Substitutions in an antibody Fv against a DUF4440 domain protein

The surface covered by this Fv was a helix and the positively charged loop that follows it, together with a neighbouring strand and a second loop. The target was a DUF4440 domain-containing protein from Alphaproteobacteria. None of these binders was made or tested, and both the structures and the binding effects are predictions.

Target sequence: MDLIERAQAEVINRHDFFVEWFTGRAGEKDMEVSARAFAPDMLMIEPDGKMIRAGEIVGMITAARGKRPADFEIRVELVAARQIGNDIALVTYDEHQVIDGQKTARRSSAVFSADPEAPEGVVWRQLQETWITT

Starting Fv: VH: QVQLQQWGAGLLKPSETLSLTCAVYGGSSSFHVVSWIRQPPGKGLEWIGEINTGGITNYNPSLKSRVTMSVDTSKNQFSLKVSSVTAADTAVYFCARLDLDNFAYAVWGKGTTVTVSS VL: QSVLTQPPSASGTPGQRVSISCSGSSSNIRWVNVWWYQQLPGTAPKLLIFNDDKRPSGVPDRFSGSKSGTSASLAISGLRSEDEADYYCAAWDFSLSALVFGTGTKVTVL

Numbering runs sequentially along each chain and follows no antibody scheme. Binder residues are labelled heavy or light. Each step was built on and compared with the reference, meaning the best design up to that point.

1. Light W31E replaced a CDR-L1 tryptophan that lay against Gly55 and Glu56 on the target helix. In the model, binding moved downward relative to the reference. No reliable pose emerged, so there were no new contacts to inspect. A glycine leaves the helix backbone exposed, and losing the broad ring that covered it probably mattered in this background.

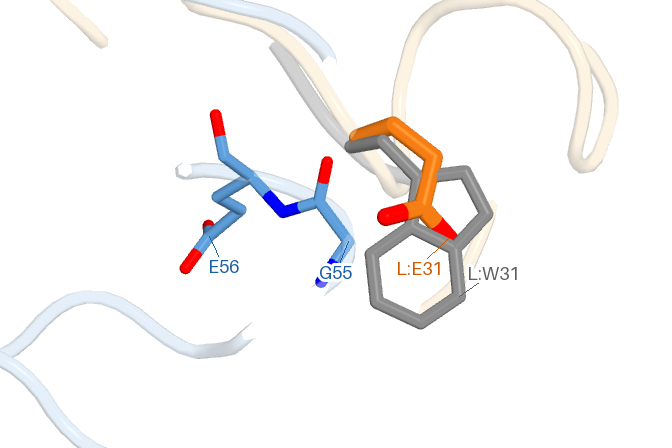
Light W31E overlaid on the earlier pose, with the old side chain in gray, the new one in orange, and target Gly55 and Glu56 in blue. Dashes in these pictures mark polar contacts in a single prediction; some don't hold up in repeat predictions, and the text doesn't count them.

2. Heavy E50Q neutralized the CDR-H2 glutamate that formed a salt bridge with target Lys67. The prediction was a less potent binder than the reference, and its placement was uncertain. Glutamine keeps roughly the same size and can still hydrogen bond, which suggests that the negative charge was the useful feature.

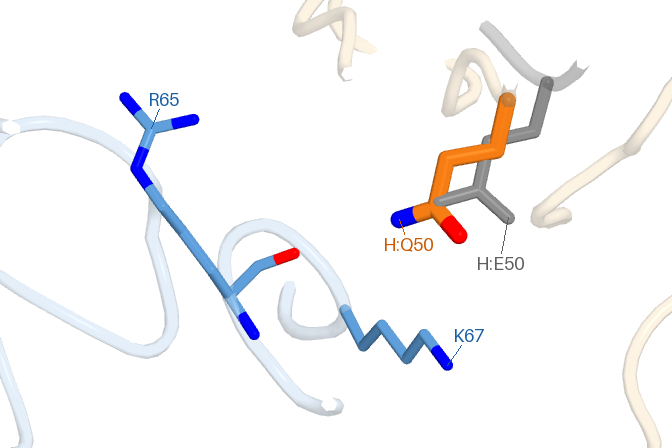
Heavy E50Q with target Arg65 and Lys67.

3. Heavy F31Q, heavy I56H and light D52K came together. Heavy Phe31 in CDR-H1 had rested on target Lys67, Arg68 and Pro69, heavy Ile56 in CDR-H2 had grazed target Gly24 and Arg65, and light Asp52 in CDR-L2 had sat near the like charge of target Glu56. Predicted binding was much weaker, with no dependable pose. Loss of the phenyl ring may have outweighed any relief of repulsion, though the three effects could not be separated.

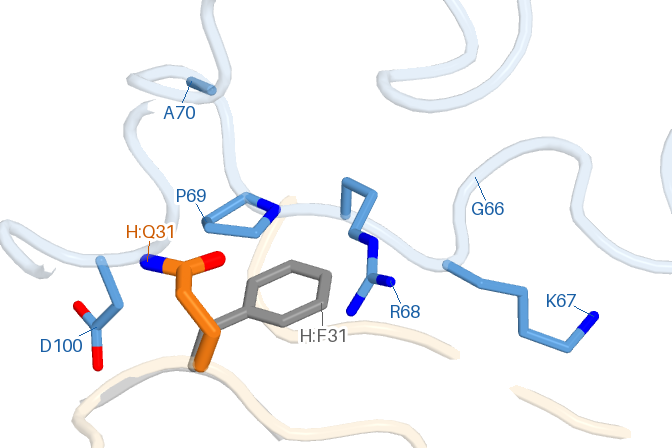
Heavy F31Q overlaid on the earlier pose, with target Gly66 through Ala70 and Asp100.

4. Heavy F31Y, heavy L98V and light W31Y altered the phenylalanine on the target loop, a CDR-H3 leucine touching target Lys67, and the tryptophan over target Gly55 and Glu56. The computed effect was strongly unfavorable, and the complex could not be modelled with confidence. Each substitution looked conservative, but an added hydroxyl, a shorter branch and a smaller ring may together have spoiled the fit.

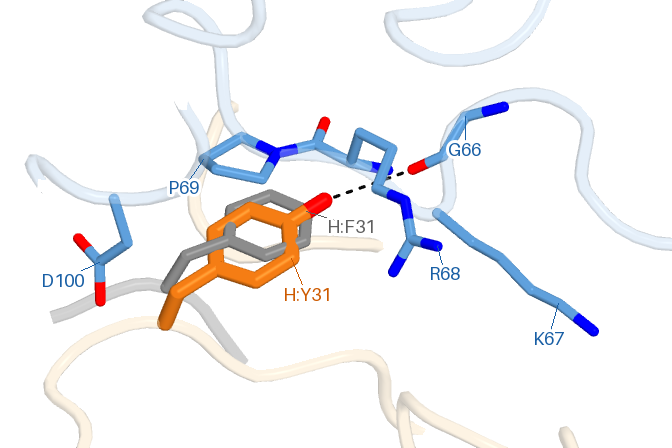
Heavy F31Y with target Gly66 through Pro69 and Asp100.

5. Heavy F31E, on its own, put an acid in place of the ring that contacted target Lys67, Arg68 and Pro69. This variant was predicted to underperform the reference by a wide margin, and it had no clear binding position. An acid might seem a natural partner for a basic loop. However, lysine and arginine have long hydrocarbon stems, and with proline they probably offered a nonpolar surface better suited to phenylalanine.

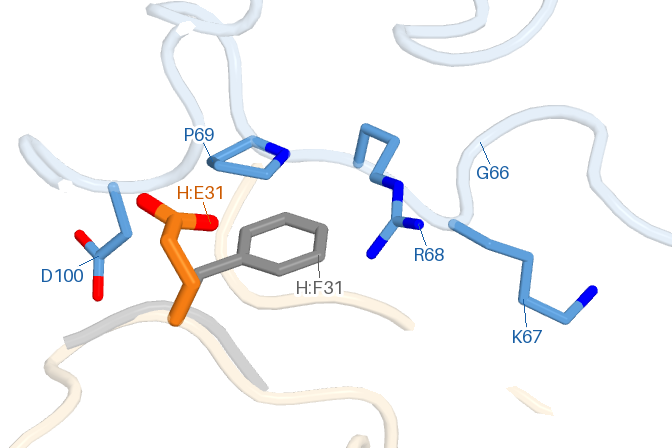
Heavy F31E overlaid on the earlier pose, with target Gly66 through Pro69 and Asp100.

6. Heavy F31Y, heavy F103W and light F94W enlarged three aromatic residues. Heavy Phe31 and Phe103 (CDR-H3) had shared target Lys67 and Arg68, while light Phe94 (CDR-L3) had covered target Gly59. The expected affinity trailed far behind that of the reference. Crowding is a plausible cause, but there was no trustworthy pose in which to check it.

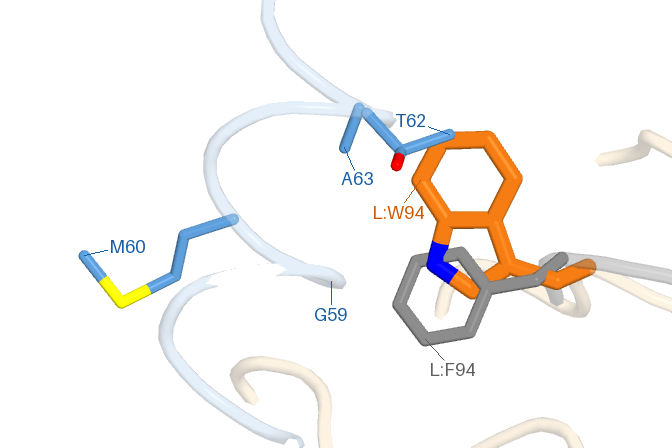
Light F94W overlaid on the earlier pose, with target Gly59, Met60, Thr62 and Ala63.

7. Heavy V33D, heavy F103Y and light N33F were combined. Heavy Val33 in CDR-H1 had touched target Lys67, heavy Phe103 had lain against target Lys67 and Arg68, and light Asn33 in CDR-L1 had hydrogen bonded to target Lys50. Modelled binding fell sharply, and the starting Fv remained the reference. With the pose unresolved, a poorly accommodated charge at heavy 33 or excess bulk at light 33 could only be suspected.

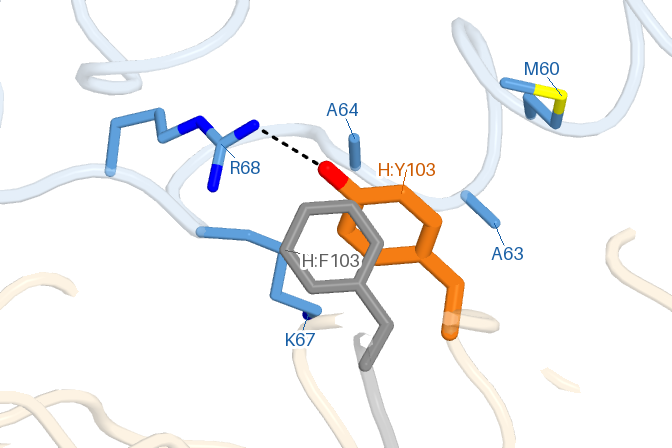
Heavy F103Y with target Met60, Ala63, Ala64, Lys67 and Arg68.

8. Heavy I56L, light R30E and light S97K changed the rim of the site. Heavy Ile56 had only brushed target Gly24 and Arg65, and neither light Arg30 (CDR-L1) nor light Ser97 (CDR-L3) had held a consistent contact. The binder was predicted to be more potent, and all three substitutions were carried forward as the new reference. Light Glu30 made a salt bridge and a backbone hydrogen bond with target Arg53, while heavy Leu56 stayed marginal and light Lys97 found no steady partner. Light Asp52 and Lys54 formed salt bridges with target Lys50 and Asp48 respectively, and light Asn33 lost its bond to target Lys50. Reversing the charge near target Arg53 is an appealing explanation, but it was not tried alone.

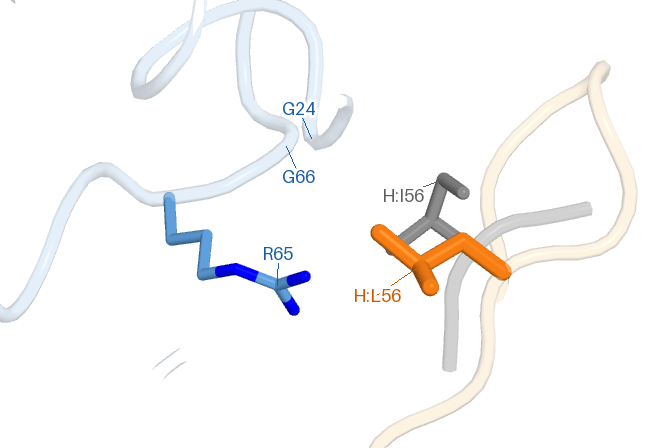
Heavy I56L with target Gly24, Arg65 and Gly66.

9. Light W31E was applied to this reference, in which the tryptophan covered target Arg53 as well as Gly55 and Glu56. Computed binding was weaker. The glutamate kept only the contact with target Gly55, and light Asp52 again came close to target Glu56. The substitution apparently gave up packing without gaining a polar interaction in return.

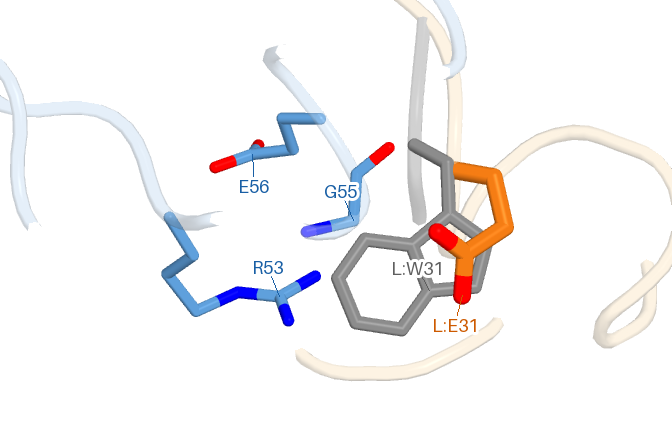
Light W31E with target Arg53, Gly55 and Glu56.

10. Heavy S29G, heavy F103Y and light W31L went in together. Heavy Ser29 in CDR-H1 had hydrogen bonded to target Asp100, heavy Phe103 had contacted target Ala64, Lys67 and Arg68, and light Trp31 had spanned target Arg53, Gly55 and Glu56. The predicted effect was about neutral, so the reference stood. Heavy Gly29 lost the hydrogen bond, light Leu31 reached only target Gly55, light Glu30 lost its backbone bond, and light Asp52 approached target Glu56. On the other side, heavy Tyr103 kept its packing and bonded to target Arg68, and light Asn33 regained its bond to target Lys50. The gains and losses may have cancelled.

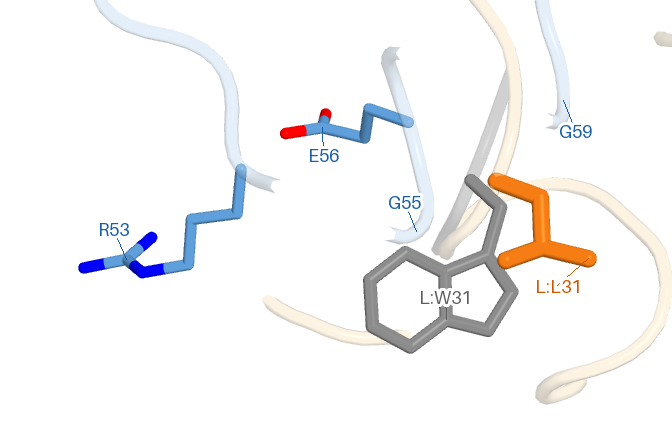
Light W31L with target Arg53, Gly55, Glu56 and Gly59.

11. Heavy S30R, heavy F103Y and light E30A changed a CDR-H1 serine at the edge of target Asp100, the ring on target Ala64, Lys67 and Arg68, and the glutamate paired with target Arg53. This variant underperformed the reference in the model. Heavy Arg30 made no salt bridge with target Asp100, heavy Tyr103 packed against target Arg68 alone, and light Ala30 merely skimmed target Arg53 and Glu56. Losing the acid's interactions would fit step 8, although the reduced packing at heavy 103 could also have contributed.

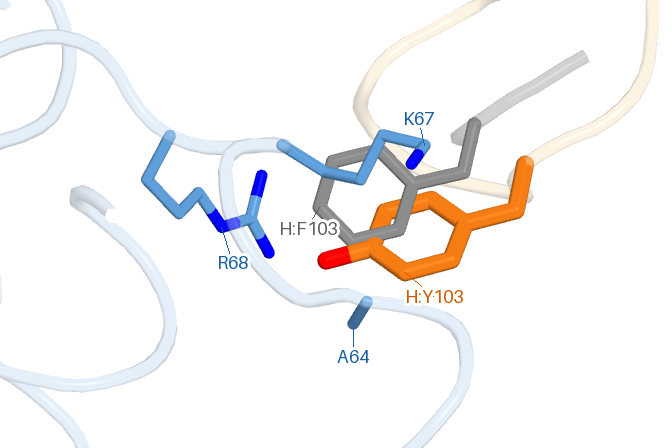
Heavy F103Y with target Ala64, Lys67 and Arg68.

12. Light D52N exchanged the aspartate salt-bridged to target Lys50 for its neutral amide. The expected affinity roughly equalled that of the reference, and the substitution was not kept. Light Asn52 hardly reached target Lys50, and the bridge from light Lys54 to target Asp48 also disappeared. These pairs seem to have added little, as is common when water competes for charged groups.

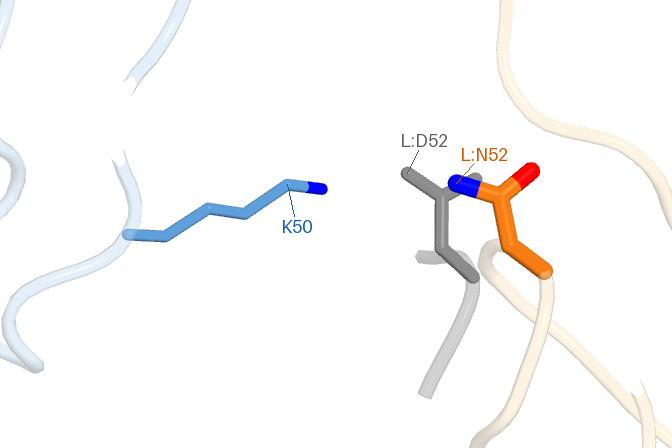
Light D52N with target Lys50.

13. Light F94L replaced the CDR-L3 ring lying on Gly59 and Thr62 of the target helix. Modelled binding moved strongly upward, and this variant became the reference. Leucine kept both contacts, light Val32 settled against target Gly59, and light Lys97 now formed a salt bridge with target Glu28. The smaller hydrophobic side chain probably let the light chain seat better on the helix, bringing the lysine from step 8 within reach of a partner.

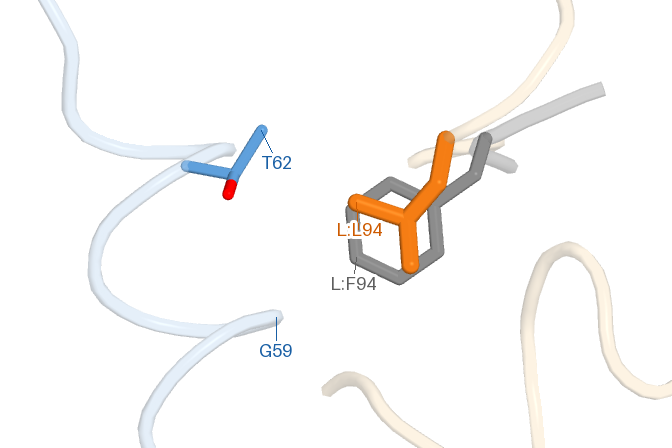
Light F94L with target Gly59 and Thr62.

14. Heavy F31Y, light L94V and light K97S altered the ring on target Lys67, Arg68 and Pro69, the leucine on target Gly59 and Thr62, and the lysine paired with target Glu28. The prediction was a far less potent binder in a different pose. Heavy Tyr31 now lay on target Ala35, light Val94 met target Leu43 and Met51, and light Ser97 had no stable contact. Every variant containing heavy F31Y fared much worse, which casts suspicion on the hydroxyl, but other substitutions always accompanied it.

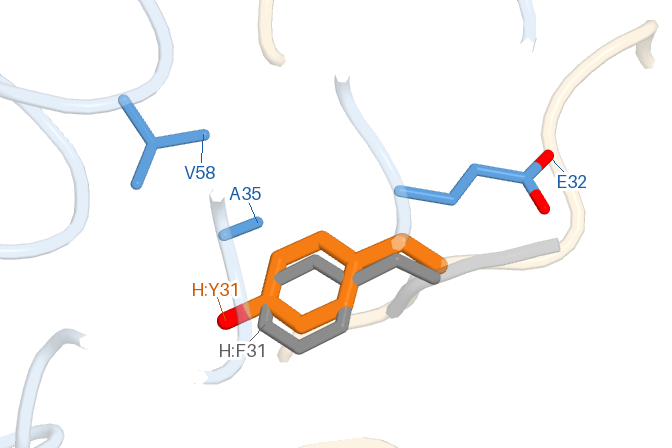
Heavy F31Y, with the old binder overlaid on the new pose, beside target Glu32, Ala35 and Val58.

15. Light W31E was made in the reference carrying light Leu94, where the tryptophan still covered target Arg53, Gly55 and Glu56. Predicted binding was about the same, and tryptophan was retained. This time the glutamate formed a salt bridge with target Arg53, touched Gly55 and hydrogen bonded to the backbone of Glu56. Light Asn33 also packed against target Met60, light Asn51 made a backbone hydrogen bond to target Lys50, and light Lys67 paired with target Glu56. These contacts probably made up for the ring, so the cost seen in steps 1 and 9 appears to have depended on the surrounding sequence.

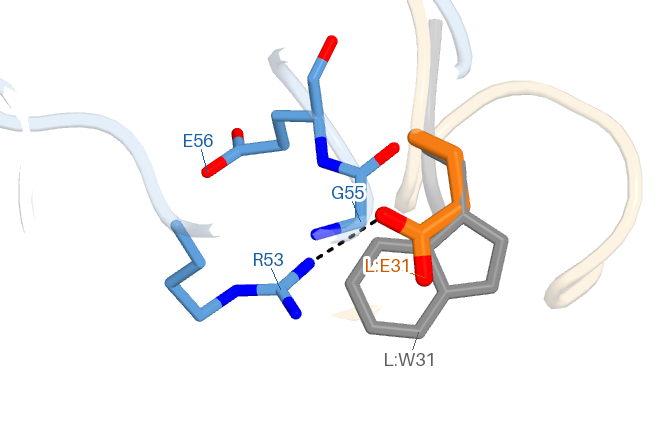
Light W31E beside target Arg53, Gly55 and Glu56.

16. Heavy F31V, heavy L56D and light N33D were introduced together. Heavy Phe31 had packed against the target's basic loop, heavy Leu56 had lightly touched target Gly24, Arg65 and Gly66, and light Asn33 had just reached target Lys50. The computed effect was strongly unfavorable, with no reliable pose. Valine may have been too short to stand in for the ring, though the two new acids could share the blame.

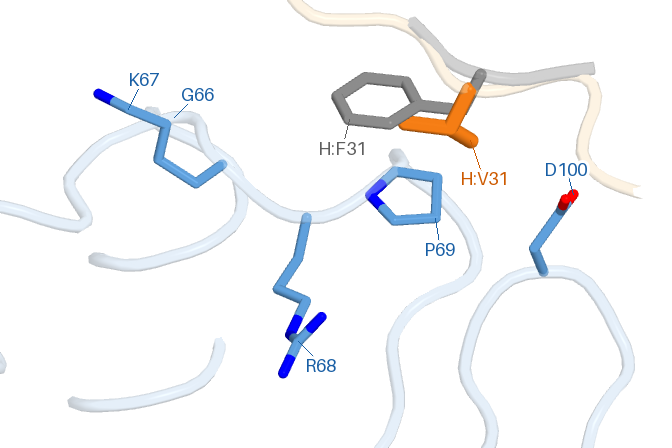
Heavy F31V overlaid on the earlier pose, with target Gly66 through Pro69 and Asp100.

17. Heavy L98Y put an aromatic ring in place of the CDR-H3 leucine against target Lys67. The variant approximately matched the reference in predicted binding and was not adopted. Tyrosine kept that contact, and light Asn51 gained a backbone hydrogen bond to target Lys50. However, heavy Leu100 lost its backbone bond to target Arg68, and heavy Phe103 came away from target Ala64 and Lys67. The larger residue seemingly fitted at its neighbours' expense.

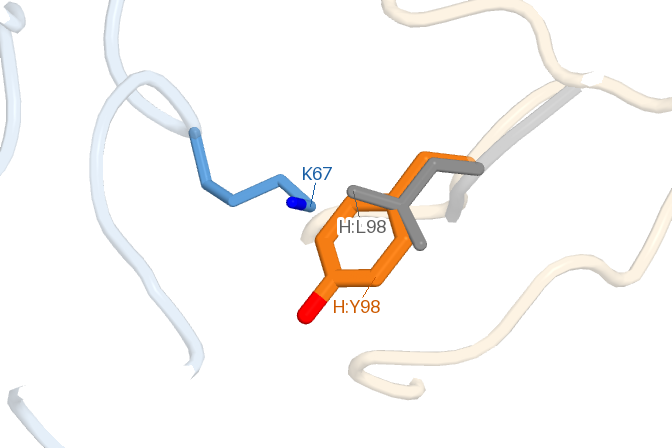
Heavy L98Y with target Lys67.

The best design overall came from step 13 and carried heavy I56L with light R30E, F94L and S97K. It was predicted to bind far better than the starting Fv, and its interface was modelled with confidence.

Final Fv: VH: QVQLQQWGAGLLKPSETLSLTCAVYGGSSSFHVVSWIRQPPGKGLEWIGEINTGGLTNYNPSLKSRVTMSVDTSKNQFSLKVSSVTAADTAVYFCARLDLDNFAYAVWGKGTTVTVSS VL: QSVLTQPPSASGTPGQRVSISCSGSSSNIEWVNVWWYQQLPGTAPKLLIFNDDKRPSGVPDRFSGSKSGTSASLAISGLRSEDEADYYCAAWDLSLKALVFGTGTKVTVL

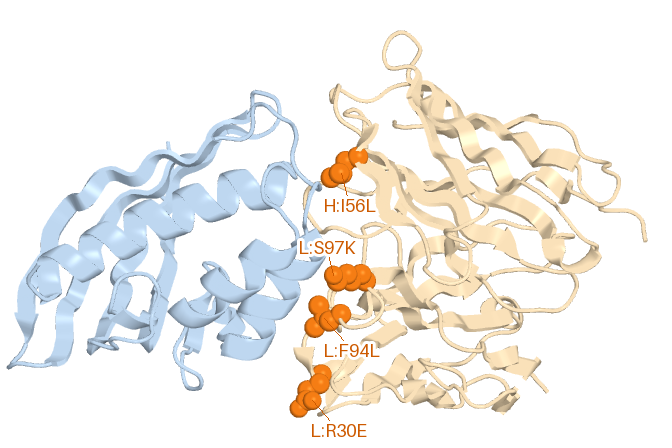
The whole final complex, with the target in pale blue, the binder in pale orange, and side chains that differ from the start as orange spheres.

On the heavy chain, the predictions favored nonpolar packing around the target's loop from Lys67 to Pro69, plus an acid at heavy 50 to meet the charge of target Lys67. Phenylalanine at heavy 31 was the clearest preference: every variant lacking it fared far worse, although only glutamate was tried alone. Heavy Val33, Leu98 and Phe103 completed that packing. Tyrosine was tolerated at heavy 98, and in one combination at heavy 103, without a gain.

On the light chain, the predictions favored a medium-sized hydrophobic residue against the target helix, with leucine clearly preferred over phenylalanine at light 94. An acid at light 30 near target Arg53 and a lysine at light 97 near target Glu28 belonged to the favored design, though neither was isolated. Tryptophan was the dependable choice at light 31, while the charge at light 52 was dispensable. By these predictions, the things to avoid are replacing heavy Phe31, neutralizing heavy Glu50, enlarging several interface rings at once, and trading a packing residue for an acid simply because the target is basic nearby.